# Reading a Binder Interface on a Four Helix Bundle Protein, One Substitution at a Time

The target is a four helix bundle protein from Larkinella.

Target sequence: MRVLKVTKYSPILHELRASWGVLQAGKYLLSESMQNRTPSEDLFAYQSAVAEIGRIERKLEILYDEIQAVELLHQAAILTGNYEDMSSRKRSGDNSPLN

Starting binder sequence: MIEEVRRFFRALEAFIDDLPEVDAEAARRAFDAIGEEFAPVLLPRGSPEEVERFRREFRAFGEALIAAVRAKRELRRQ

Co-folded model of the target and the binder:
Amino acid sequence: MRVLKVTKYSPILHELRASWGVLQAGKYLLSESMQNRTPSEDLFAYQSAVAEIGRIERKLEILYDEIQAVELLHQAAILTGNYEDMSSRKRSGDNSPLN
Amino acid sequence: MIEEVRRFFRALEAFIDDLPEVDAEAARRAFDAIGEEFAPVLLPRGSPEEVERFRREFRAFGEALIAAVRAKRELRRQ
């Protein structure tokens, strides 16, 4: 009926977005740790940590965007080219496209 | 505290960077080990319910990362 790889990727994208909270929790802990500290070495460590989280965020953003782009293309193909596939649903007695 | 949080994100970044080269089962074990090691760092006053929720969500995050990297590899083979 459908069976496009695009539908496989939607749960992956959902979980990636939902799990972004781990990165935000890390940022919060870093900011809280700095509330009680002012030495310049602690500031450097804080800034380095924020940059490290930022690199991870960018890597995840790129990965997310790459998978989402493919899913959007497959969804568009379903919407525009789906009529050729409709005849094989419940009434494809001798028109079985598989096997 | 700052340095322990840095260790967590360095471990996470290294995992993500290695992920294309590691099989899925080894990746799952490595990711779970990160979550186990750093749950006390990220939830220092966490209740048992909060720790369990973190572990469940962290595992789901790892599975999503593994699946996404595999999907990306498959797309490049087209």
């Amino acid at each position: 009926m459908r069976v496009l790889k695009v539908t496989k990727y939607s749960p992956i994208l959902h979980e990636l977005r939902a799990s972004w909270g781990v990165l935000q929790a890390g940022k919060y802990l870093l900011s809280e740790s700095m509330q009680n500290r002012t030495p310049s070495e602690d500031l450097f460590a804080y800034q380095s940590a924020v940059a490290e989280i930022g690199r991870i965020e960018r890597k995840l953003e790129i990965l997310y965007d790459e998978i989402q782009a493919v899913e959007l293309l497959h969804q568009a193909a379903i919407l525009t080219g789906n009529y050729e596939d409709m005849s094989s649903r419940k009434r494809s007695g001798d028109n079985s496209p598989l096997n | 505290m700052i340095e322990e949080v840095r260790r967590f994100f360095r471990a996470l970044e290294a995992f993500i960077d290695d992920l294309p080269e590691v099989d899925a089962e080894a990746a799952r074990r490595a990711f779970d080990a990160i979550g186990e090691e750093f749950a006390p760092v990220l939830l220092p006053r966490g209740s048992p319910e909060e720790v369990e929720r973190f572990r469940r969500e962290f595992r789901a995050f790892g599975e999503a990362l593994i699946a996404a990297v595999r999907a990306k590899r498959e797309l490049r083979r087209q």

Both the structures and the effects described here are computed, by predicting each complex and judging its interface, and none has been measured.

1. The starting design is the first parent, the design against which a change is judged. In binder helix 1, E13 forms salt bridges with target R55 and K59 and packs against I56. In binder helix 3, A67 rests on target I12. What happens with E13H/A67R? The pair is predicted to stabilize the complex, and both substitutions carry forward. H13 now hydrogen-bonds with target E52 and K59 and lies against R55 and I56 as well, while R67 forms a salt bridge with target E15. A likely reason is that each new side chain finds a polar or charged partner, R67 by placing a positive charge near a negative one. Because the two arrive together, their shares can't be separated.

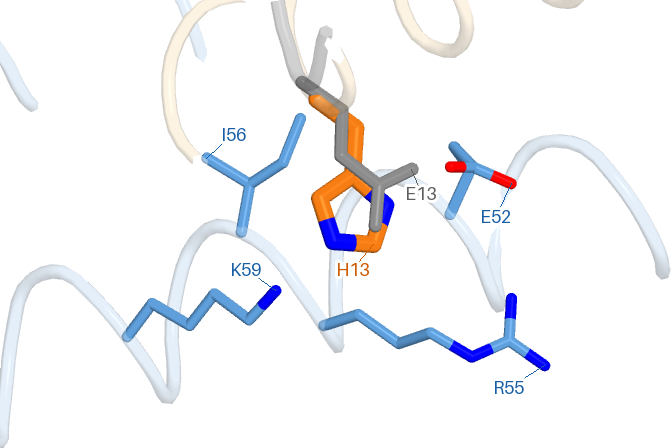
E13H beside target residues E52, R55, I56 and K59, with the old side chain gray, the new one orange and the target's residues blue. Throughout, dashed lines are the polar contacts of just the one model drawn; a bond that most other predictions lack is treated as absent in the text.

2. The parent now holds H13 and R67. Near the start of binder helix 1, V5 packs against target L29 and L30, two greasy residues. Would a larger, aromatic side chain, V5F, serve better there? By the model, this version is less likely to bind. F5 still reaches L29 and L30, but elsewhere binder F9 loses its contact with target V22 and binder R10 its contact with E52. One inference is that the added bulk unsettles neighboring contacts without winning a new one of its own. V5 stays.

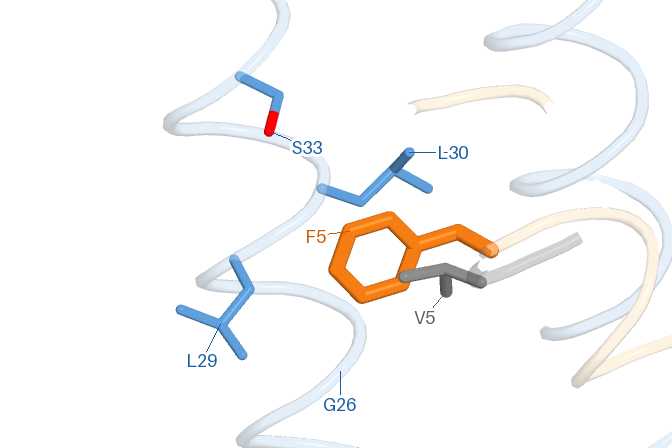
V5F with target residues G26, L29, L30 and S33.

3. Binder F61, in helix 3, sits against target S19, V22 and L60. The substitution F61L keeps the side chain greasy but gives up the aromatic ring. Is greasiness enough? The predicted effect is strongly negative, and the parent is unchanged. The model no longer places the binder with confidence, so there are no new contacts to describe. The likely reading is that leucine can't replace the broad, flat ring of phenylalanine at this spot.

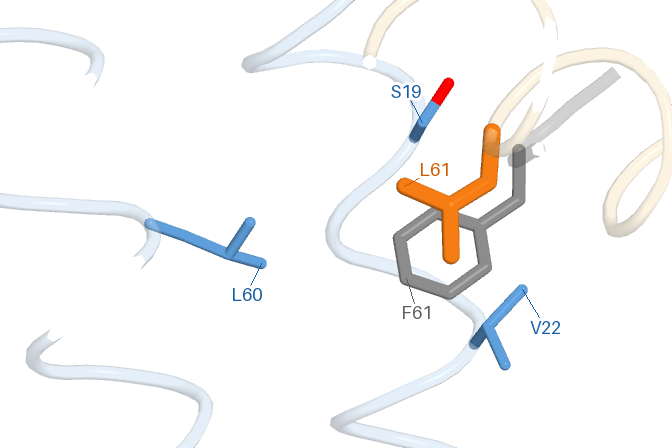
F61L with target residues S19, V22 and L60.

4. Three substitutions come together: D17S/F61V/L65I. In the parent, binder D17 makes a salt bridge with target K59, F61 packs against S19, V22 and L60, and L65 touches L60. Can the interface absorb all three? The set is predicted to destabilize the complex severely, and it is dropped. The binder's placement is again uncertain. D17S removes a negative charge that faced a lysine, and F61V shrinks an aromatic side chain, so either could plausibly hurt. The earlier loss with F61L casts suspicion on position 61, but this round can't assign the blame.

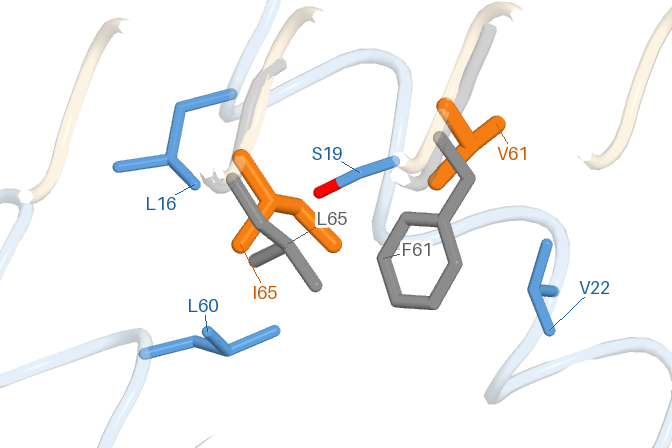
F61V and L65I, laid onto the earlier design's pose, with target residues L16, S19, V22 and L60.

5. Position 61 can be probed another way. F61Y keeps the ring that packs against target S19, V22 and L60, and adds a hydroxyl group. Does a nearly identical shape preserve binding? No: the complex is far less likely to form, by the model, and F61 remains. No dependable arrangement emerges from which to read new contacts. Since V22 and L60 are greasy, a reasonable inference is that the added polar group is poorly accommodated there. Taken with F61L, this suggests that the site needs both the ring and a surface free of polar groups.

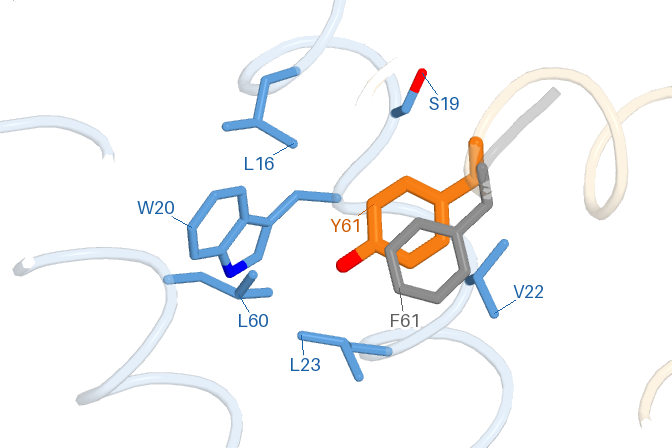
F61Y with target residues L16, S19, W20, V22, L23 and L60.

6. The next set is I2S/F9Y/F61L. In the parent, binder I2 packs against target L30, S33, M34, A45 and Y46; F9 against V22, L23, G26, E52, I53 and I56; and F61 against S19, V22 and L60. What follows from changing three well-buried positions at once? The predicted effect is strongly negative, and none is kept. The model finds no reliable placement. F61L alone already had a large cost, so this result says little for certain about the other two. Still, I2S swaps a greasy side chain for a small polar one, and F9Y brings a hydroxyl group to a largely greasy area, so neither looks like an obvious help.

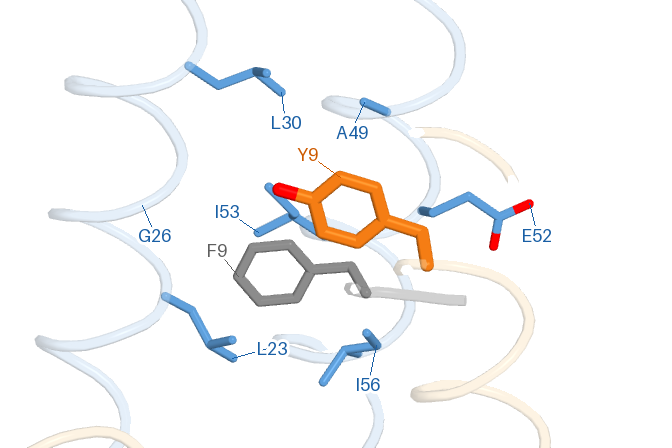
F9Y with target residues L23, G26, L30, A49, E52, I53 and I56.

7. Binder K72, in helix 3, packs against target L63 and E66 and forms a salt bridge with E66. K72R exchanges one positively charged side chain for another. Does the choice matter? It does, modestly in chemistry but plainly in outcome: the substitution is predicted to stabilize the complex, and R72 joins the parent. R72 still packs against L63 and E66, though the salt bridge no longer registers. The contacts therefore don't explain the gain. What can be said is that arginine keeps a positive charge beside the negative E66.

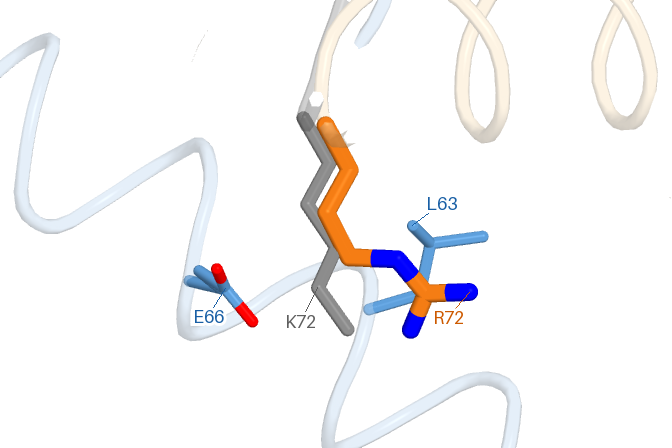
K72R with target residues L63 and E66.

8. The parent now carries H13, R67 and R72. Farther along binder helix 1, I16 only grazes target I56 and L60. I16L rearranges the same greasy atoms into a different shape. Is there anything to gain? The model sees essentially no change, and I16 is retained. L16 packs against K59 and L60 instead. The two side chains are equally greasy and alike in size, which probably explains why the exchange is neutral at this lightly engaged position.

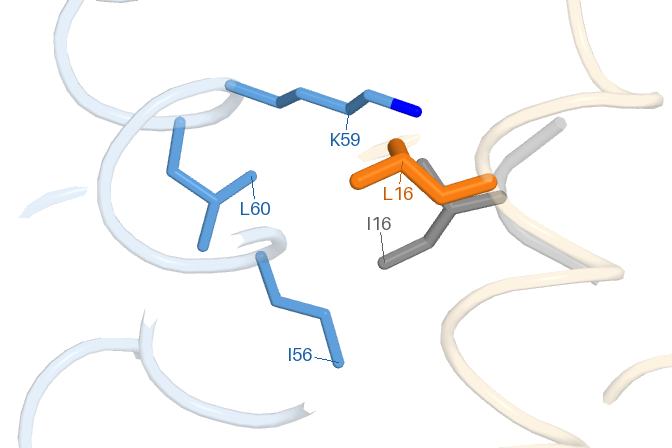
I16L with target residues I56, K59 and L60.

9. Binder R70 lies in helix 3 but has no lasting contact with the target. R70E reverses its charge completely. Can such a drastic change matter from there? The predicted effect is close to nil, and R70 stays. E70 doesn't settle against the target either. The simplest inference is that a charge without a nearby partner has little influence on this interface.

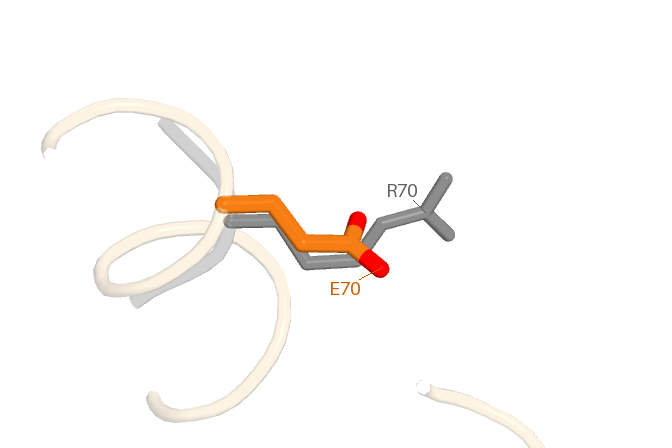
R70E, with no target residue close enough to be drawn.

10. Now consider E3R/L12Q/L75R. Binder E3 lightly brushes target A45, L12 packs against I56, and L75, near the end of helix 3, packs against Y9, I67 and V70. How does the interface take three more polar or oppositely charged side chains? The set is predicted to destabilize the complex by a wide margin, and the parent stands. No trustworthy contacts can be read for the new residues. L12Q and L75R both put polar groups where greasy ones met greasy target residues, a likely source of trouble, but the round can't divide the loss among the three.

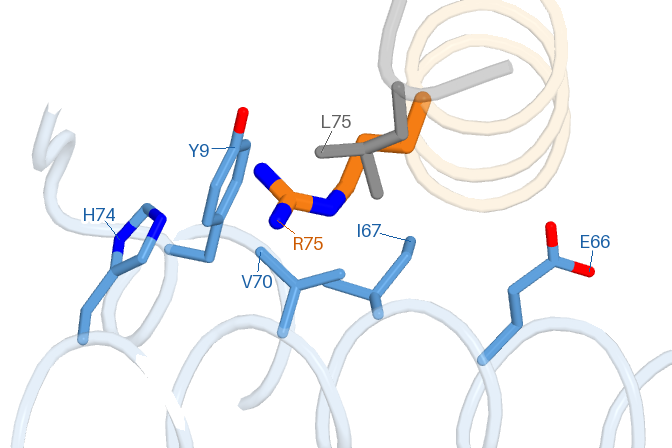
L75R, laid onto the earlier design's pose, with target residues Y9, E66, I67, V70 and H74.

11. V5F returns, this time with L65I. In the parent, binder V5 packs against target L29 and L30, while L65 makes only slight contact with L16 and L60. Does the new company, along with R72, change the verdict on phenylalanine? The pair is less likely to bind than the parent, by the model, and neither substitution is adopted. F5 reaches L29, L30 and S33, and I65 packs against L60. Binder F61 also gains target L23, but F9 gives up L23 and I56, and M1 gives up L29. As before, the larger side chain may disturb its surroundings, though L65I could share responsibility.

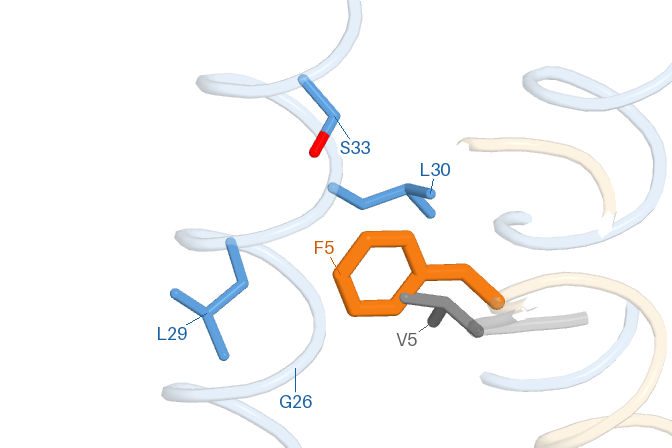
V5F with target residues G26, L29, L30 and S33.

12. H13E/A64D/L75A restores the original residue at 13 and alters two others. Binder H13 hydrogen-bonds with target E52 and K59 and packs against E52, R55, I56 and K59. A64 packs against E15, and L75 against Y9, I67 and V70. Can the complex tolerate the set? The predicted effect is strongly negative, so all three are rejected. The binder's position becomes unreliable in the model. A64D puts a negative charge beside the negative E15, and L75A trims away greasy surface; both are plausible costs. E13 was present in the starting design, so it isn't an obvious sole culprit.

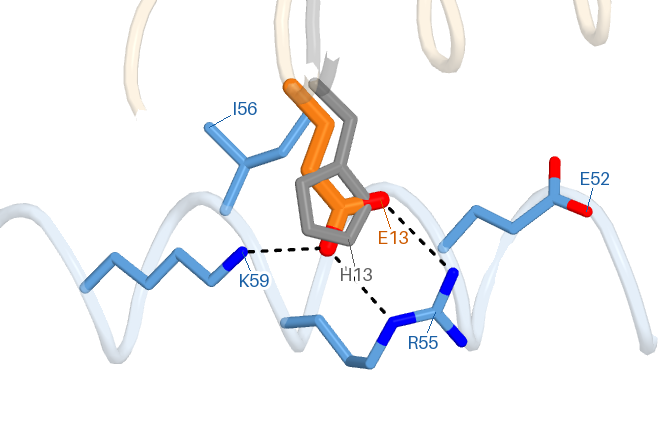
H13E with target residues E52, R55, I56 and K59.

13. V5F appears once more, now in V5F/V22L/L75I. Binder V5 touches target L29 and L30, V22 sits in a loop away from the target, and L75 packs against Y9, I67 and V70. Does this combination fare differently? It is predicted to stabilize the complex, and all three substitutions enter the parent. F5 and I75 keep the contacts of the residues they replace, and L22 still touches nothing on the target. Binder F61 gains L23, while M1 loses L29, F9 loses L23 and H13 loses its packing on E52. These shifts don't explain the improvement. V5F alone did worse in an earlier parent, so its partners or the combination probably matter, but which of them does is unresolved.

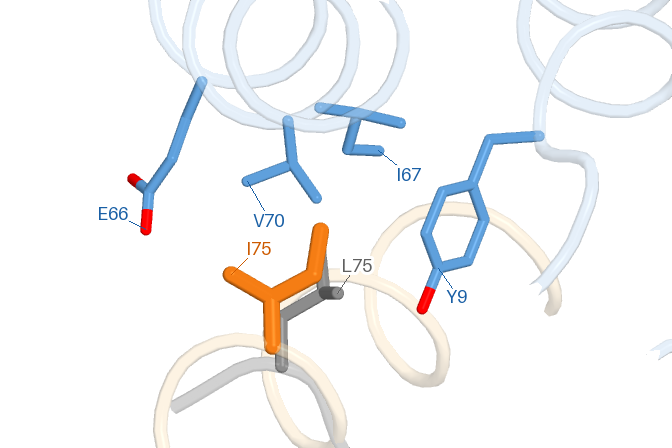
L75I with target residues Y9, E66, I67 and V70.

14. The parent now has F5, L22 and I75 as well. The next set is F9V/A60T/E74D. Binder F9 packs against target G26, I53 and I56; A60 skims S19; and E74 skims Y9. Is a smaller greasy residue at 9 acceptable alongside two mild changes? The trio is predicted to destabilize the complex, and the parent is kept. V9 touches E52 and I53 but no longer G26 or I56. T60 still skims S19, and D74 loses touch with the target. F5 moves toward G26 and I53 and away from L29. Valine probably fills less of the space than phenylalanine did, though the other two changes can't be cleared.

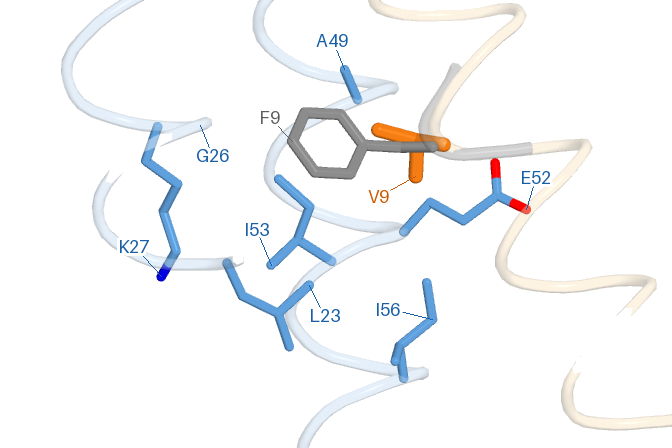
F9V with target residues L23, G26, K27, A49, E52, I53 and I56.

15. F5M/L43F/R72M tests three positions. Binder F5 packs against target L29 and L30, L43 is in a loop without target contact, and R72 packs against L63 and E66. Would flexible, uncharged methionines do the work of F5 and R72? The model rates this version less likely to bind, and nothing is carried forward. M5 reaches G26, L29 and L30, M72 reaches L63, E66 and I67, and F43 remains off the target. Contact is thus broader, yet the prediction is worse. Losing the positive charge near E66 is one possible reason, but the substitutions aren't separated.

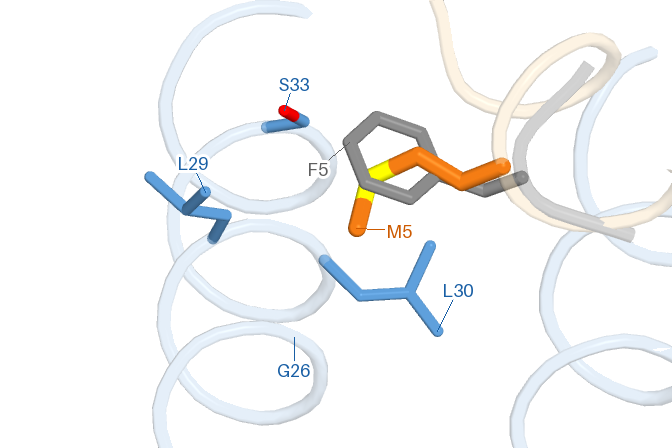
F5M with target residues G26, L29, L30 and S33.

16. Binder I75 packs against target Y9, I67 and V70. I75E replaces it with a negatively charged side chain that could seek a polar partner. Is that a fair trade? The predicted effect is negative, and I75 remains. E75 does hydrogen-bond with Y9, and it still packs against Y9 and V70, but contact with I67 is gone. The likely inference is that one hydrogen bond doesn't repay the cost of putting a charge among greasy neighbors.

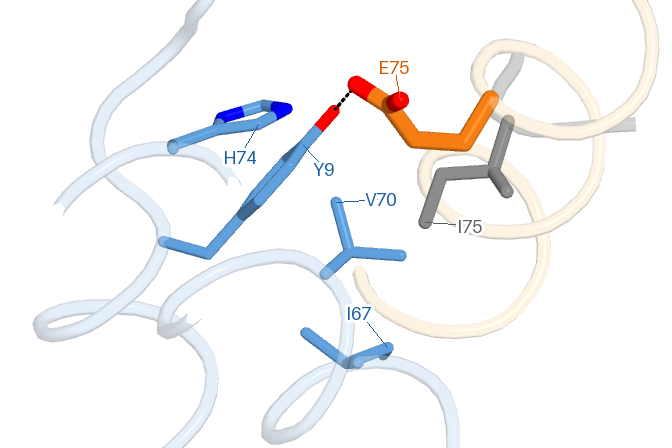
I75E with target residues Y9, I67, V70 and H74.

17. Binder F9 packs against target G26, I53 and I56. F9W offers a larger aromatic side chain. Does more surface bring more binding? Not in this prediction: the complex is destabilized, and F9 is kept. W9 holds all three of those contacts and adds L23, so the contacts alone don't explain the loss. Tryptophan's extra bulk may simply fit less comfortably here.

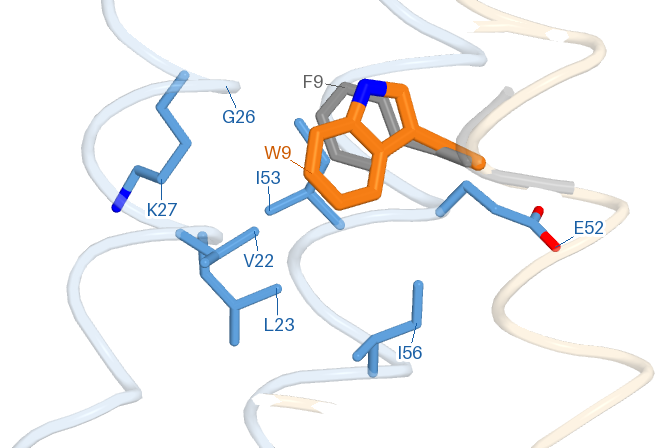
F9W with target residues V22, L23, G26, K27, E52, I53 and I56.

The best design overall is the parent left standing after these rounds. It carries V5F/E13H/V22L/A67R/K72R/L75I and is predicted to be a far better binder than the starting design.

Final binder sequence: MIEEFRRFFRALHAFIDDLPELDAEAARRAFDAIGEEFAPVLLPRGSPEEVERFRREFRAFGEALIRAVRARREIRRQ

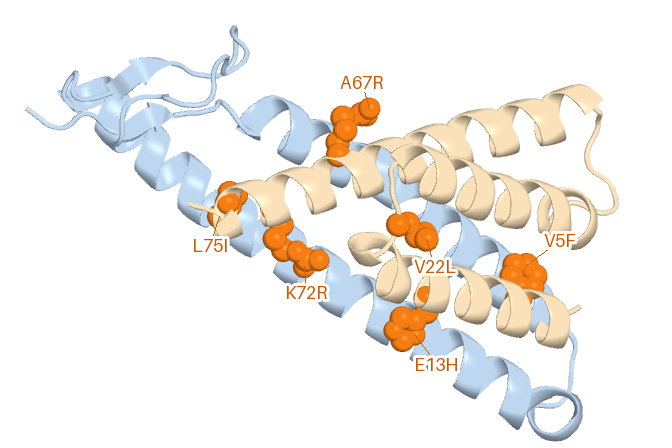
The whole final complex, with the target pale blue, the binder pale orange and the side chains that differ from the start shown as orange spheres.

What does this target want from a binder? The predictions favor a greasy core from binder helices 1 and 3, edged with well-matched charges. F61 is the clearest requirement: against target S19, V22 and L60, both leucine and tyrosine alone are very costly, so keep phenylalanine. F9 also looks best as phenylalanine beside G26, I53 and I56; tryptophan alone is worse, and valine and tyrosine fail only in mixed sets. I2, packed around L30, M34 and Y46, and L12, on I56, are best kept greasy, though their polar replacements were never tested alone.

At 75, a medium-sized greasy residue suits Y9, I67 and V70. Isoleucine belongs to the best design, and glutamate in its place is worse. At 5, the answer depends on context: phenylalanine is worse alone but part of a successful combination.

Around the edge, the predictions favor H13 near E52 and K59, R67 facing E15, and arginine at 72 near E66. D17 opposite K59 is worth keeping, with the caution that its loss was seen only in a mixed set. Avoid polar groups or charges in the greasy core, negative charge beside E15, and the assumption that more contact means better binding. Position 70, which doesn't touch the target, appears free to vary, at least between arginine and glutamate.